# Reshaping a minibinder against GreA

The starting design was an 86-residue minibinder with four helices, set against the bacterial transcription elongation factor GreA, from a candidate phylum. All structures and binding effects described here were computed, and none was measured.

Target sequence: MKEKILLTKEKKVALELELKNLIEVKKPEISAALALARQNDLSDDTDDLSIMLVDKELIEDRIKELKELLANSKVIDKKSCNPNFVGVGTEIKVEFNGKKQDLKLVTTLESDPMKGYISEGSPLGKALLKAQVGKTVSYKVKEKKFEYKILEIC

Starting binder: GNPPLFVQLMMQAMENANDREKALKAIYQLVSLFPDKIGKQLEKAISDLMKQLEEAYENGDEKKQKKATKKIMAKIMKYAEKARNQ

Folding the sequences together gives this model.
């Protein structure tokens, strides 16, 4: 099995946008500039044509590179098990009442309390957001205080 | 491993139905696991049952304490299913 390039979703989206811009904007621009330069008198500016040809080659090479990278990539849902902070999409191990619990911070649409998928818009989710390993997060509901210690963030 | 947090809290509420502080704490902690909008709907849905539970504590009626707690857990479970379907 060939080694795949591991990308976060955010990085993959950024690379897809770069590829789209190169194909839809940059390549047509340089092609039009080259066509215009060849129609005009070339006796005075062969350096401009040479520069444009190099730029075209660089654009085409980047397009090829991005196509290959994206075709051979795998999106991972989580970074290494040492993110600095809890964020949406992170898996979290907490301690509550001396017992370890696995949670995931998610969007409200992905919420599933029975599976431990906690919405960022819930009281617990709000308390977890941006927390660091080793911290104890707390919140109150009806004057009752709840505490969770962050053991791991992935 | 350990049971999921949701299951653990439901068991705590049922096992401690006759202990006002432990039962109410487990119930409110369960509600806090839901997105705010759904949690508010759940609070309204269990409001009468919560009043019945409080009256059962005031009267020392252990049978009613367990019965109300069981009904509250059934409502919370239905809302957990509703959250998954949205």
């Amino acid at each position: 099995m060939k080694e795949k390039i591991l990308l976060t979703k955010e990085k993959k989206v950024a690379l897809e946008l770069e590829l789209k811009n190169l194909i839809e904007v940059k390549k047509p621009e340089i092609s039009a500039a080259l066509a215009l330069a060849r129609q005009n008198d070339l006796s005075d500016d062969t350096d401009d044509l040479s520069i444009m040809l190099v730029d075209k080659e660089l654009i085409e090479d980047r397009i090829k590179e991005l196509k290959e990278l994206l075709a051979n990539s795998k999106v991972i849902d989580k970074k290494s098990c040492n993110p600095n902070f809890v964020g949406v999409g992170t898996e979290i191990k907490v301690e509550f009442n001396g017992k370890k619990q696995d949670l995931k911070l998610v969007t409200t649409l992905e919420s599933d309390p029975m599976k431990g998928y906690i919405s960022e818009g819930s009281p617990l989710g709000k308390a977890l957001l941006k927390a660091q390993v080793g911290k104890t997060v707390s919140y109150k509901v009806k004057e009752k205080k709840f505490e969770y210690k962050i053991l791991e963030i992935c | 491993g350990n049971p999921p947090l949701f299951v653990q809290l439901m068991m705590q509420a049922m096992e401690n139905a006759n202990d006002r502080e432990k039962a109410l704490k487990a119930i409110y902690q369960l509600v806090s696991l839901f997105p705010d909008k759904i949690g508010k709907q759940l609070e309204k849905a269990i409001s009468d049952l919560m009043k019945q539970l409080e009256e059962a504590y005031e009267n020392g009626d252990e049978k009613k304490q367990k019965k109300a707690t069981k009904k509250i857990m059934a409502k919370i479970m239905k809302y957990a299913e509703k959250a998954r379907n949205q």

The binder's second helix lay across the target's strands, with Tyr28, Gln29, Ser32 and Leu33 meeting a largely hydrophobic surface that included the target's Phe96, Leu124, Tyr139 and Phe146. From the first helix, Leu5 reached the target's Gln101 and Tyr148, while Phe6 rested on its Pro113 and Met114. The binder's Pro35 and Asp36 followed the target's surface around Ser119 and Gly121, and the fourth helix touched its Asp112 and Met114.

## 1. Phe6 to His and Ser32 to Thr

With Phe6 changed to His and Ser32 to Thr, the interface was predicted to become much weaker. The variant could not be placed reliably, so its contacts are unknown. Phe6 had covered the target's Pro113 and Met114, and Ser32 had hydrogen-bonded to its Tyr139 and Leu124 backbone. A more polar ring or an extra methyl group could each have been disruptive.

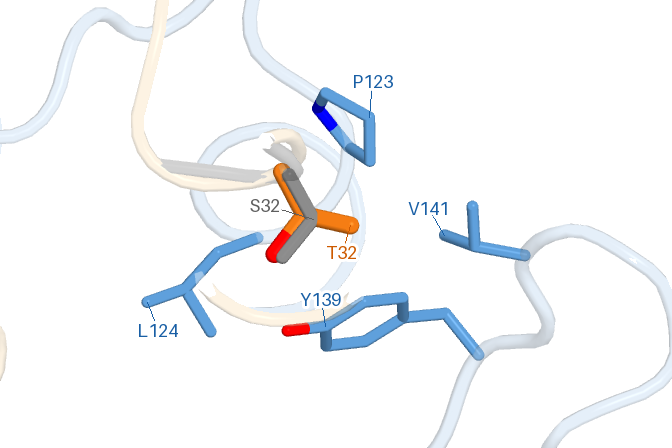
Ser32 to Thr, laid onto the earlier pose near the target's Pro123, Leu124, Tyr139 and Val141, with the old side chain gray, the new one orange and target residues blue. In every panel, a dashed line is a polar contact in that particular model; the discussion ignores those that don't recur across predictions.

## 2. Gln29 to Asn

For Gln29 to Asn, the predicted outcome was a gain of affinity. The shorter amide in helix 2 left the target's Phe96, kept its contact with Phe146 and hydrogen bond to Tyr148, and added a bond to Tyr139. It may simply have fitted better among these aromatics. Elsewhere, the binder's Glu43 formed a salt bridge with the target's Lys142. This became the best design so far.

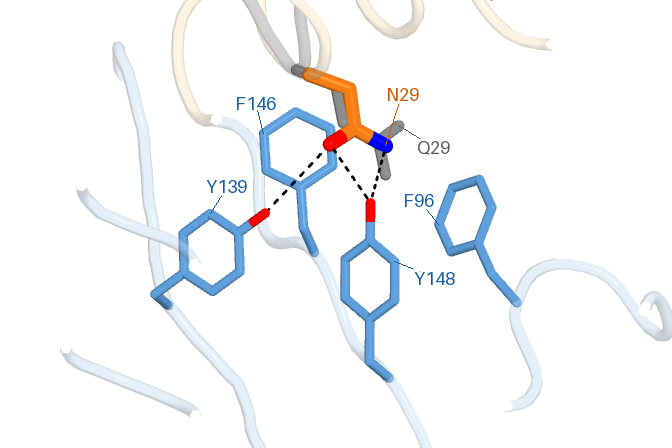
Gln29 to Asn, with the target's Phe96, Tyr139, Phe146 and Tyr148.

## 3. Leu24 to Asp and Phe34 to Val

Changing Leu24 to Asp and Phe34 to Val tightened the binder's modelled grip. Leu24 had only grazed the target's Lys144, whereas Asp settled against it, bringing a complementary charge. In the loop after helix 2, Val34 gave up most of the old ring's contact with the target's Pro113. The charge pairing is a plausible explanation, but neither mutation was tested alone. Both were carried forward.

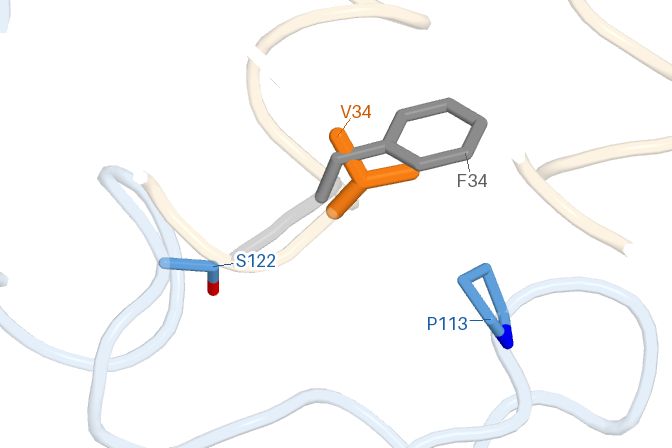
Phe34 to Val near the target's Pro113 and Ser122, with the old binder laid onto the new pose.

## 4. Asn2 to Thr and Tyr28 to Gln

Asn2 to Thr with Tyr28 to Gln was expected to weaken binding. Near the binder's N-terminus, Thr2 lost a hydrogen bond to the backbone of the target's Lys100. Gln28 still touched the target's Val141, Lys142, Lys144 and Phe146, though it offers less flat, nonpolar surface than tyrosine. Either change could have been responsible, and neither was kept.

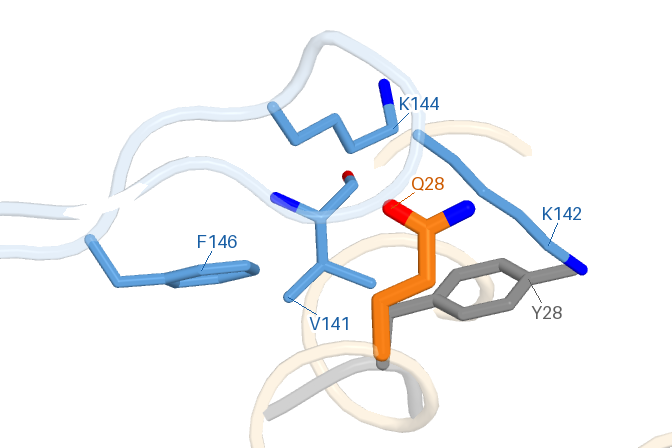
Tyr28 to Gln, with the target's Val141, Lys142, Lys144 and Phe146.

## 5. Ser32 to Val and Lys82 to Asn

Under Ser32 to Val and Lys82 to Asn, the computed interface became far weaker. Val32 kept the backbone bond to the target's Leu124 but had no hydroxyl to offer its Tyr139. In helix 4, Asn82 gained hydrogen bonds to the backbone of the target's Leu109 and Ser111, where lysine had made no lasting contact. The missing hydroxyl is a suspect, though the pairing prevents a firm verdict. The variant was dropped.

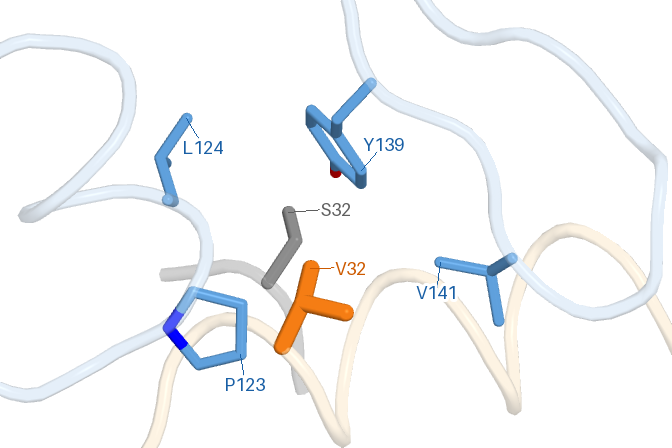
Ser32 to Val, with the target's Pro123, Leu124, Tyr139 and Val141.

## 6. Pro35 to His

Pro35 to His brought a large predicted loss of affinity. Proline had nestled against the target's Thr108, Ser111 and Ser119. Histidine kept Thr108 but traded the serines for Gly121. Proline's compact ring also restricts the backbone, so the binder's loop probably lost both fit and rigidity. Proline stayed.

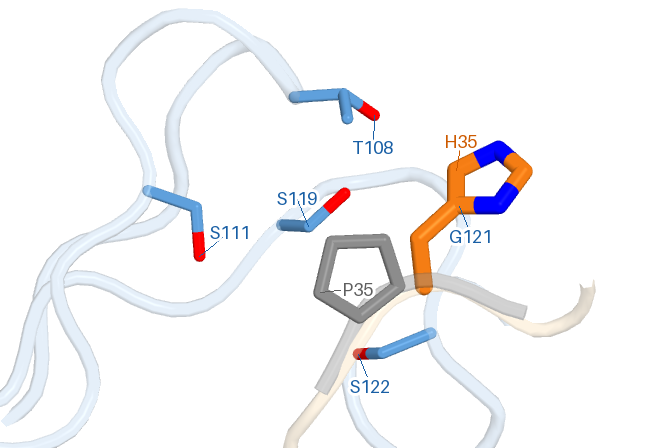
Pro35 to His, with the target's Thr108, Ser111, Ser119, Gly121 and Ser122.

## 7. Leu5 to Gln

The binder was next altered by Leu5 to Gln, and its modelled grip loosened sharply. Leucine had lain against the target's Gln101, Leu103 and Tyr148. Glutamine hydrogen-bonded to Gln101 and Tyr148 but lost the nonpolar packing on Leu103 and Tyr148. New hydrogen bonds must compete with water, and these apparently could not replace the hydrophobic contact. The mutation was discarded.

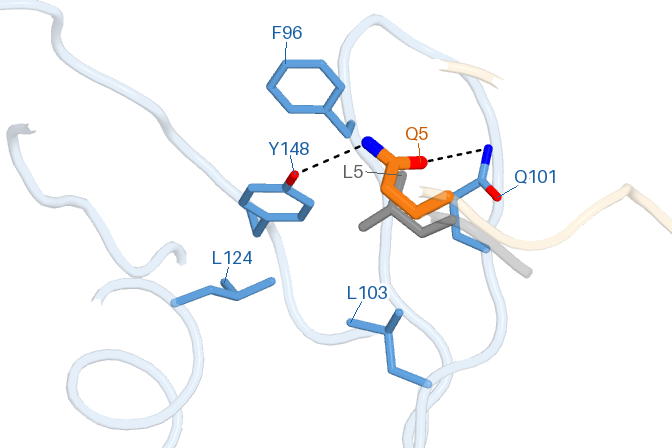
Leu5 to Gln, with the target's Phe96, Gln101, Leu103, Leu124 and Tyr148.

## 8. Glu43 to Gln

Glu43 to Gln was expected to leave binding about as strong as before. Neutralizing this helix 3 residue removed its salt bridge with the target's Lys142, and the binder's Asn29 also lost its bond to the target's Tyr139. Neither interaction appeared essential. With nothing gained, Glu43 remained.

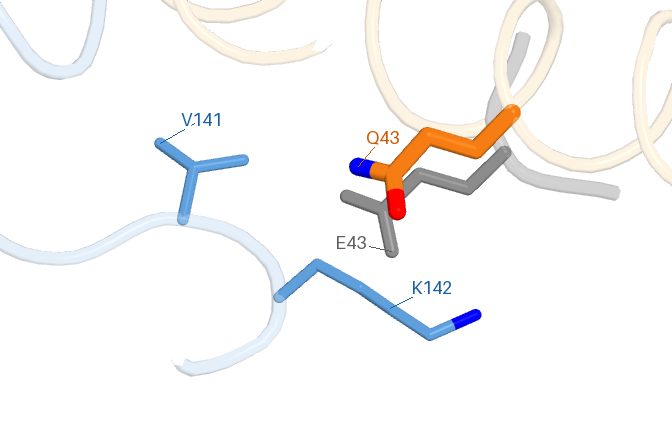
Glu43 to Gln, beside the target's Val141 and Lys142.

## 9. Leu5 to Ile

With Leu5 changed to Ile, the predicted interface weakened. Isoleucine touched the same target residues, Gln101, Leu103 and Tyr148, so the contacts do not explain the loss. Branching close to the backbone may have suited this spot at the start of helix 1 less well. Leucine was retained.

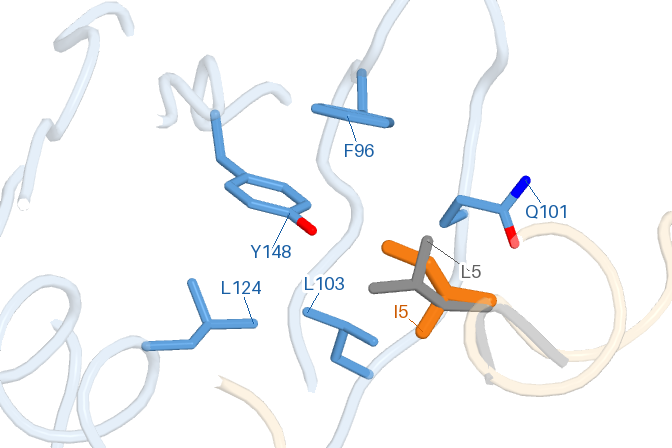
Leu5 to Ile, with the target's Phe96, Gln101, Leu103, Leu124 and Tyr148.

## 10. Asn29 to His and Leu33 to Phe

For Asn29 to His with Leu33 to Phe, the prediction was a gain of affinity. His29 gave up the bond to the target's Tyr139, kept those contacts with Tyr148 and Phe146 that Asn had made, and reached Phe96. Phe33 retained the target's Ile118 and Leu124 and extended to Pro113. The rings probably filled this hydrophobic surface more fully, although their shares cannot be separated. The variant became the best design so far.

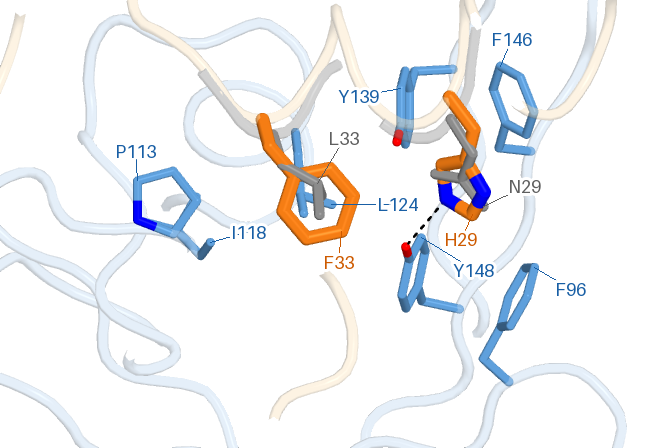
Asn29 to His and Leu33 to Phe, with the target's Phe96, Pro113, Ile118, Leu124, Tyr139, Phe146 and Tyr148.

## 11. Gln8 to Ala and Pro35 to Thr

Changing Gln8 to Ala and Pro35 to Thr loosened the computed grip. Ala8, in helix 1, could not maintain glutamine's hydrogen bond to the target's Gln101. Thr35 exchanged the target's Ser119 for Gly121, and the binder's Asp36 lost its backbone bond to that glycine. This again suggested a loop that depends on proline, though Ala8 may have contributed. Neither was kept.

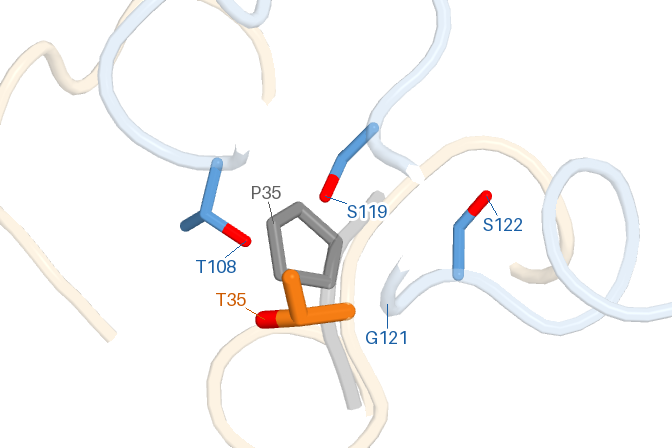
Pro35 to Thr near the target's Thr108, Ser119, Gly121 and Ser122, with the old binder laid onto the new pose.

## 12. Ala83 to Leu

Ala83 to Leu was expected to make binding neither stronger nor weaker. Alanine, late in helix 4, had only brushed the target's Thr108 and Ser111. Leucine reached its Asp55, a charged partner that probably offered a nonpolar side chain little benefit. Alanine stayed.

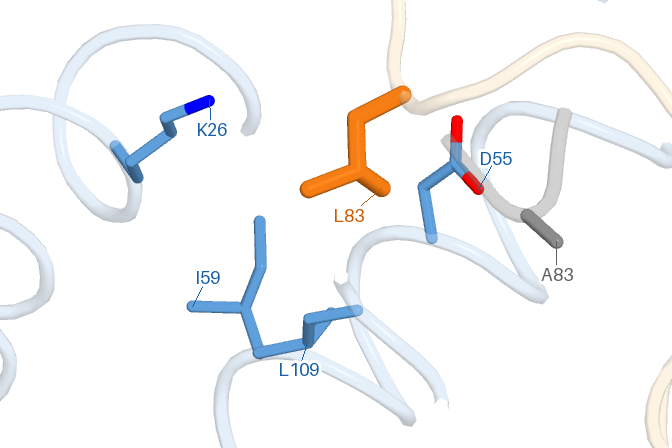
Ala83 to Leu near the target's Lys26, Asp55, Ile59 and Leu109, with the old binder laid onto the new pose.

## 13. Ser32 to Val and Val34 to Leu

Under Ser32 to Val and Val34 to Leu, the modelled interface became weaker. Val32 added contact with the target's Val141 but again lacked the hydrogen bond to Tyr139. Leu34, like valine before it, hardly met the target. Salt bridges from the binder's Asp24 and Glu43 to the target's Lys144 and Lys142 also disappeared. Position 32 seemed the likelier cause, and the variant was dropped.

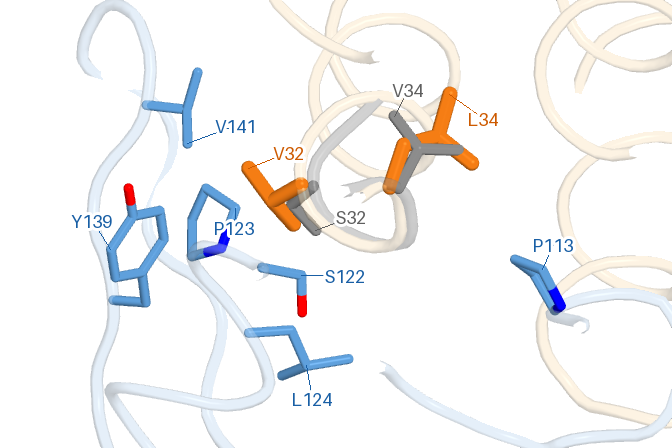
Ser32 to Val and Val34 to Leu near the target's Pro113, Pro123, Leu124 and Tyr139, with the old binder laid onto the new pose.

## 14. Lys25 to Glu

For Lys25 to Glu, predicted affinity was essentially unchanged. Lysine, in helix 2, had leaned on the target's Lys144 and Phe146, and glutamate kept only Phe146. An acid near the target's lysines might seem attractive, but no new salt bridge formed. Lys25 was retained.

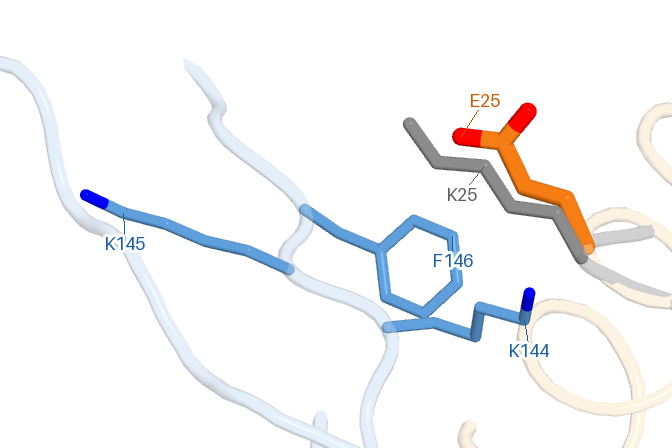
Lys25 to Glu, beside the target's Lys144, Lys145 and Phe146.

## 15. Ser32 to Leu

Replacing Ser32 with Leu loosened the binder's predicted grip. Leucine kept the backbone bond to the target's Leu124 and reached Phe146, but the Tyr139 hydrogen bond and the salt bridges from the binder's Asp24 and Glu43 were lost. This lone mutation showed that position 32 itself mattered. Since the threonine variant had also fared poorly despite its hydroxyl, small size may count alongside hydrogen bonding. Serine stayed.

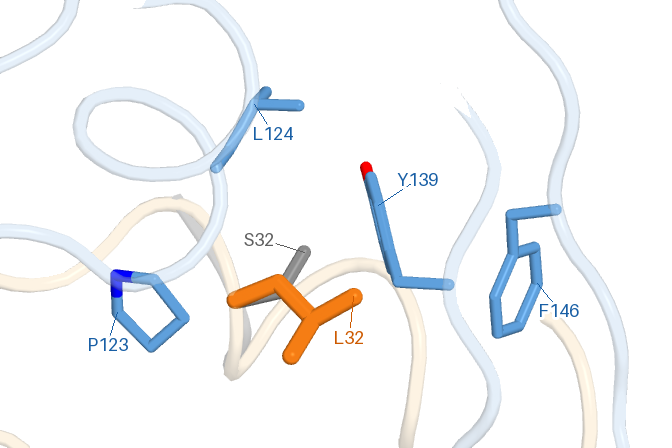
Ser32 to Leu near the target's Pro123, Leu124, Tyr139 and Phe146, with the old binder laid onto the new pose.

## 16. Leu9 to Gln and Asp36 to Phe

Leu9 to Gln with Asp36 to Phe was expected to weaken binding. In helix 1, Gln9 swapped a glancing contact with the target's Phe96 for a hydrogen bond to its Gln101, while the binder's Leu5 lost the target's Tyr148. At the start of helix 3, Phe36 kept the backbone bond to the target's Gly121 but forfeited the salt bridge with Lys126. This variant could not distinguish the two effects and was set aside.

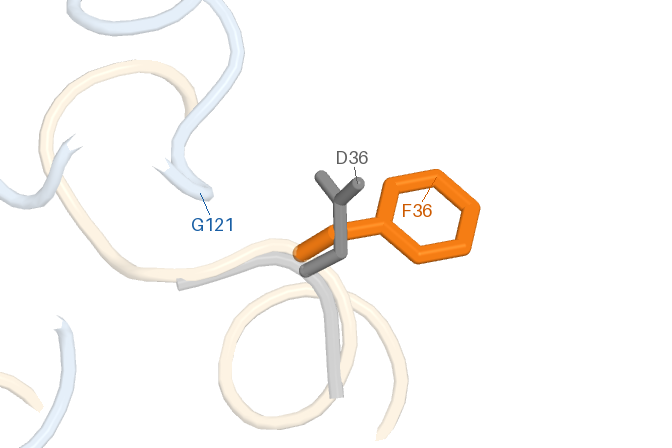
Asp36 to Phe beside the target's Gly121, with the old binder laid onto the new pose.

## 17. Asp36 to Phe and Ala80 to Gly

With Asp36 changed to Phe and Ala80 to Gly, the computed interface stayed about as strong. The salt bridge to the target's Lys126 vanished again, and Gly80 in helix 4 largely withdrew from its Pro113. The binder's Lys78 gained a salt bridge with the target's Asp45, which may have compensated. Phe36 could evidently be tolerated, casting some suspicion on Gln9 in the previous variant. Neither mutation was adopted.

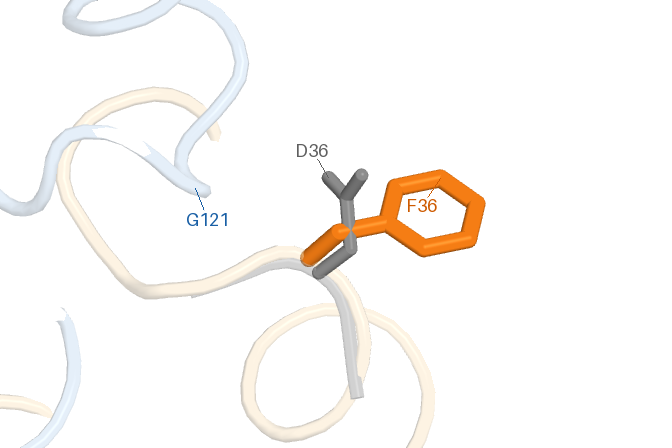
Asp36 to Phe and the target's Gly121, with the old binder laid onto this variant's pose.

## 18. Leu5 to Phe and Lys25 to Met

For Leu5 to Phe with Lys25 to Met, the prediction was no clear change in affinity. Phe5 kept the target's Gln101 and Tyr148 and added Phe96. Met25 touched the target's Lys144 and Phe146, as lysine had. Both apparently preserved the nonpolar packing without a net benefit, and neither was carried forward.

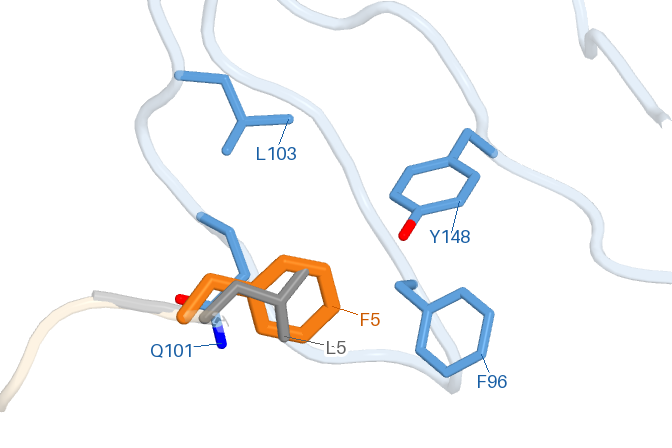
Leu5 to Phe, with the target's Phe96, Gln101, Leu103 and Tyr148.

## 19. Phe6 to Ile and Ala83 to Phe

Changing Phe6 to Ile and Ala83 to Phe left the modelled grip much as it was. Ile6 still covered the target's Pro113 and Met114, suggesting that an aromatic ring was not required. Phe83 gained packing on the target's Thr108 and Leu109, though gains and losses could have cancelled. The best design so far stood.

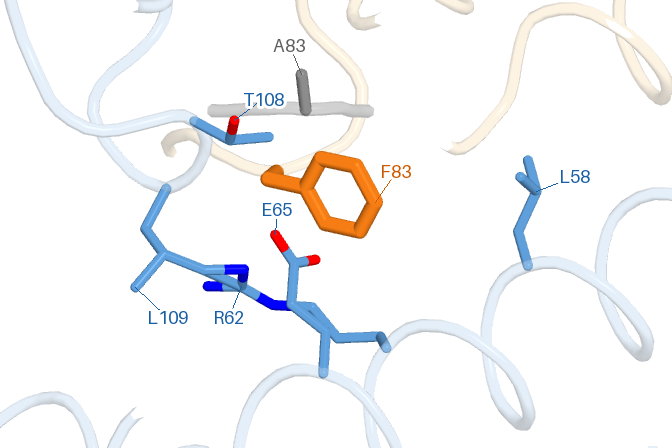
Ala83 to Phe near the target's Leu58, Arg62, Glu65, Thr108 and Leu109, with the old binder laid onto the new pose.

## What the predictions favor against GreA

The best design overall was variant 10, which differed from the start by Leu24 to Asp, Gln29 to His, Leu33 to Phe and Phe34 to Val. It was predicted to bind far better than the starting design, with a confidently modelled interface.

Final binder: GNPPLFVQLMMQAMENANDREKADKAIYHLVSFVPDKIGKQLEKAISDLMKQLEEAYENGDEKKQKKATKKIMAKIMKYAEKARNQ

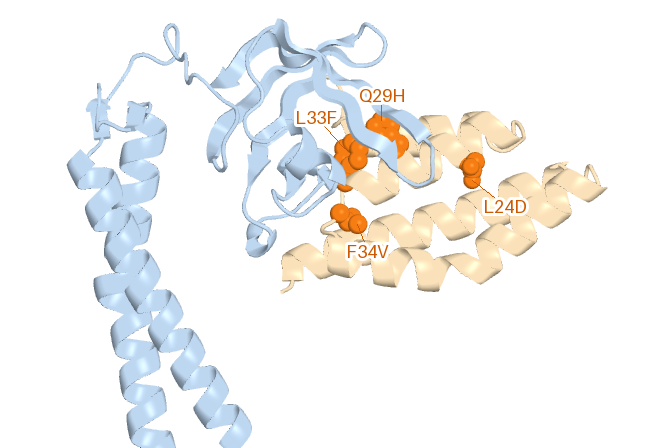
The whole final complex, with the target pale blue, the binder pale orange and side chains that differ from the start shown as orange spheres.

The predictions favor an interface centred on the binder's second helix. Position 32 was best served by a small serine, bonded to the target's Tyr139 and Leu124 backbone. Around it, the preferred combination was a ring able to hydrogen-bond at 29, facing the target's Phe96, Phe146 and Tyr148, and phenylalanine at 33, spanning its Pro113, Ile118 and Leu124. Tyr28 and an acid at 24 suited the target's stretch from Val141 to Lys144, although that evidence came from paired mutations.

On the flanks, the predictions favor proline at binder position 35, leucine or possibly phenylalanine at 5, and a hydrophobic side chain at 6 over the target's Pro113 and Met114. Binder positions 25, 43 and 83, and perhaps 36, were more forgiving, and extra bulk at 83 brought no evident gain. The changes to avoid were enlarging Ser32, replacing Pro35, and putting glutamine or isoleucine at position 5, even when the replacement offered fresh contacts.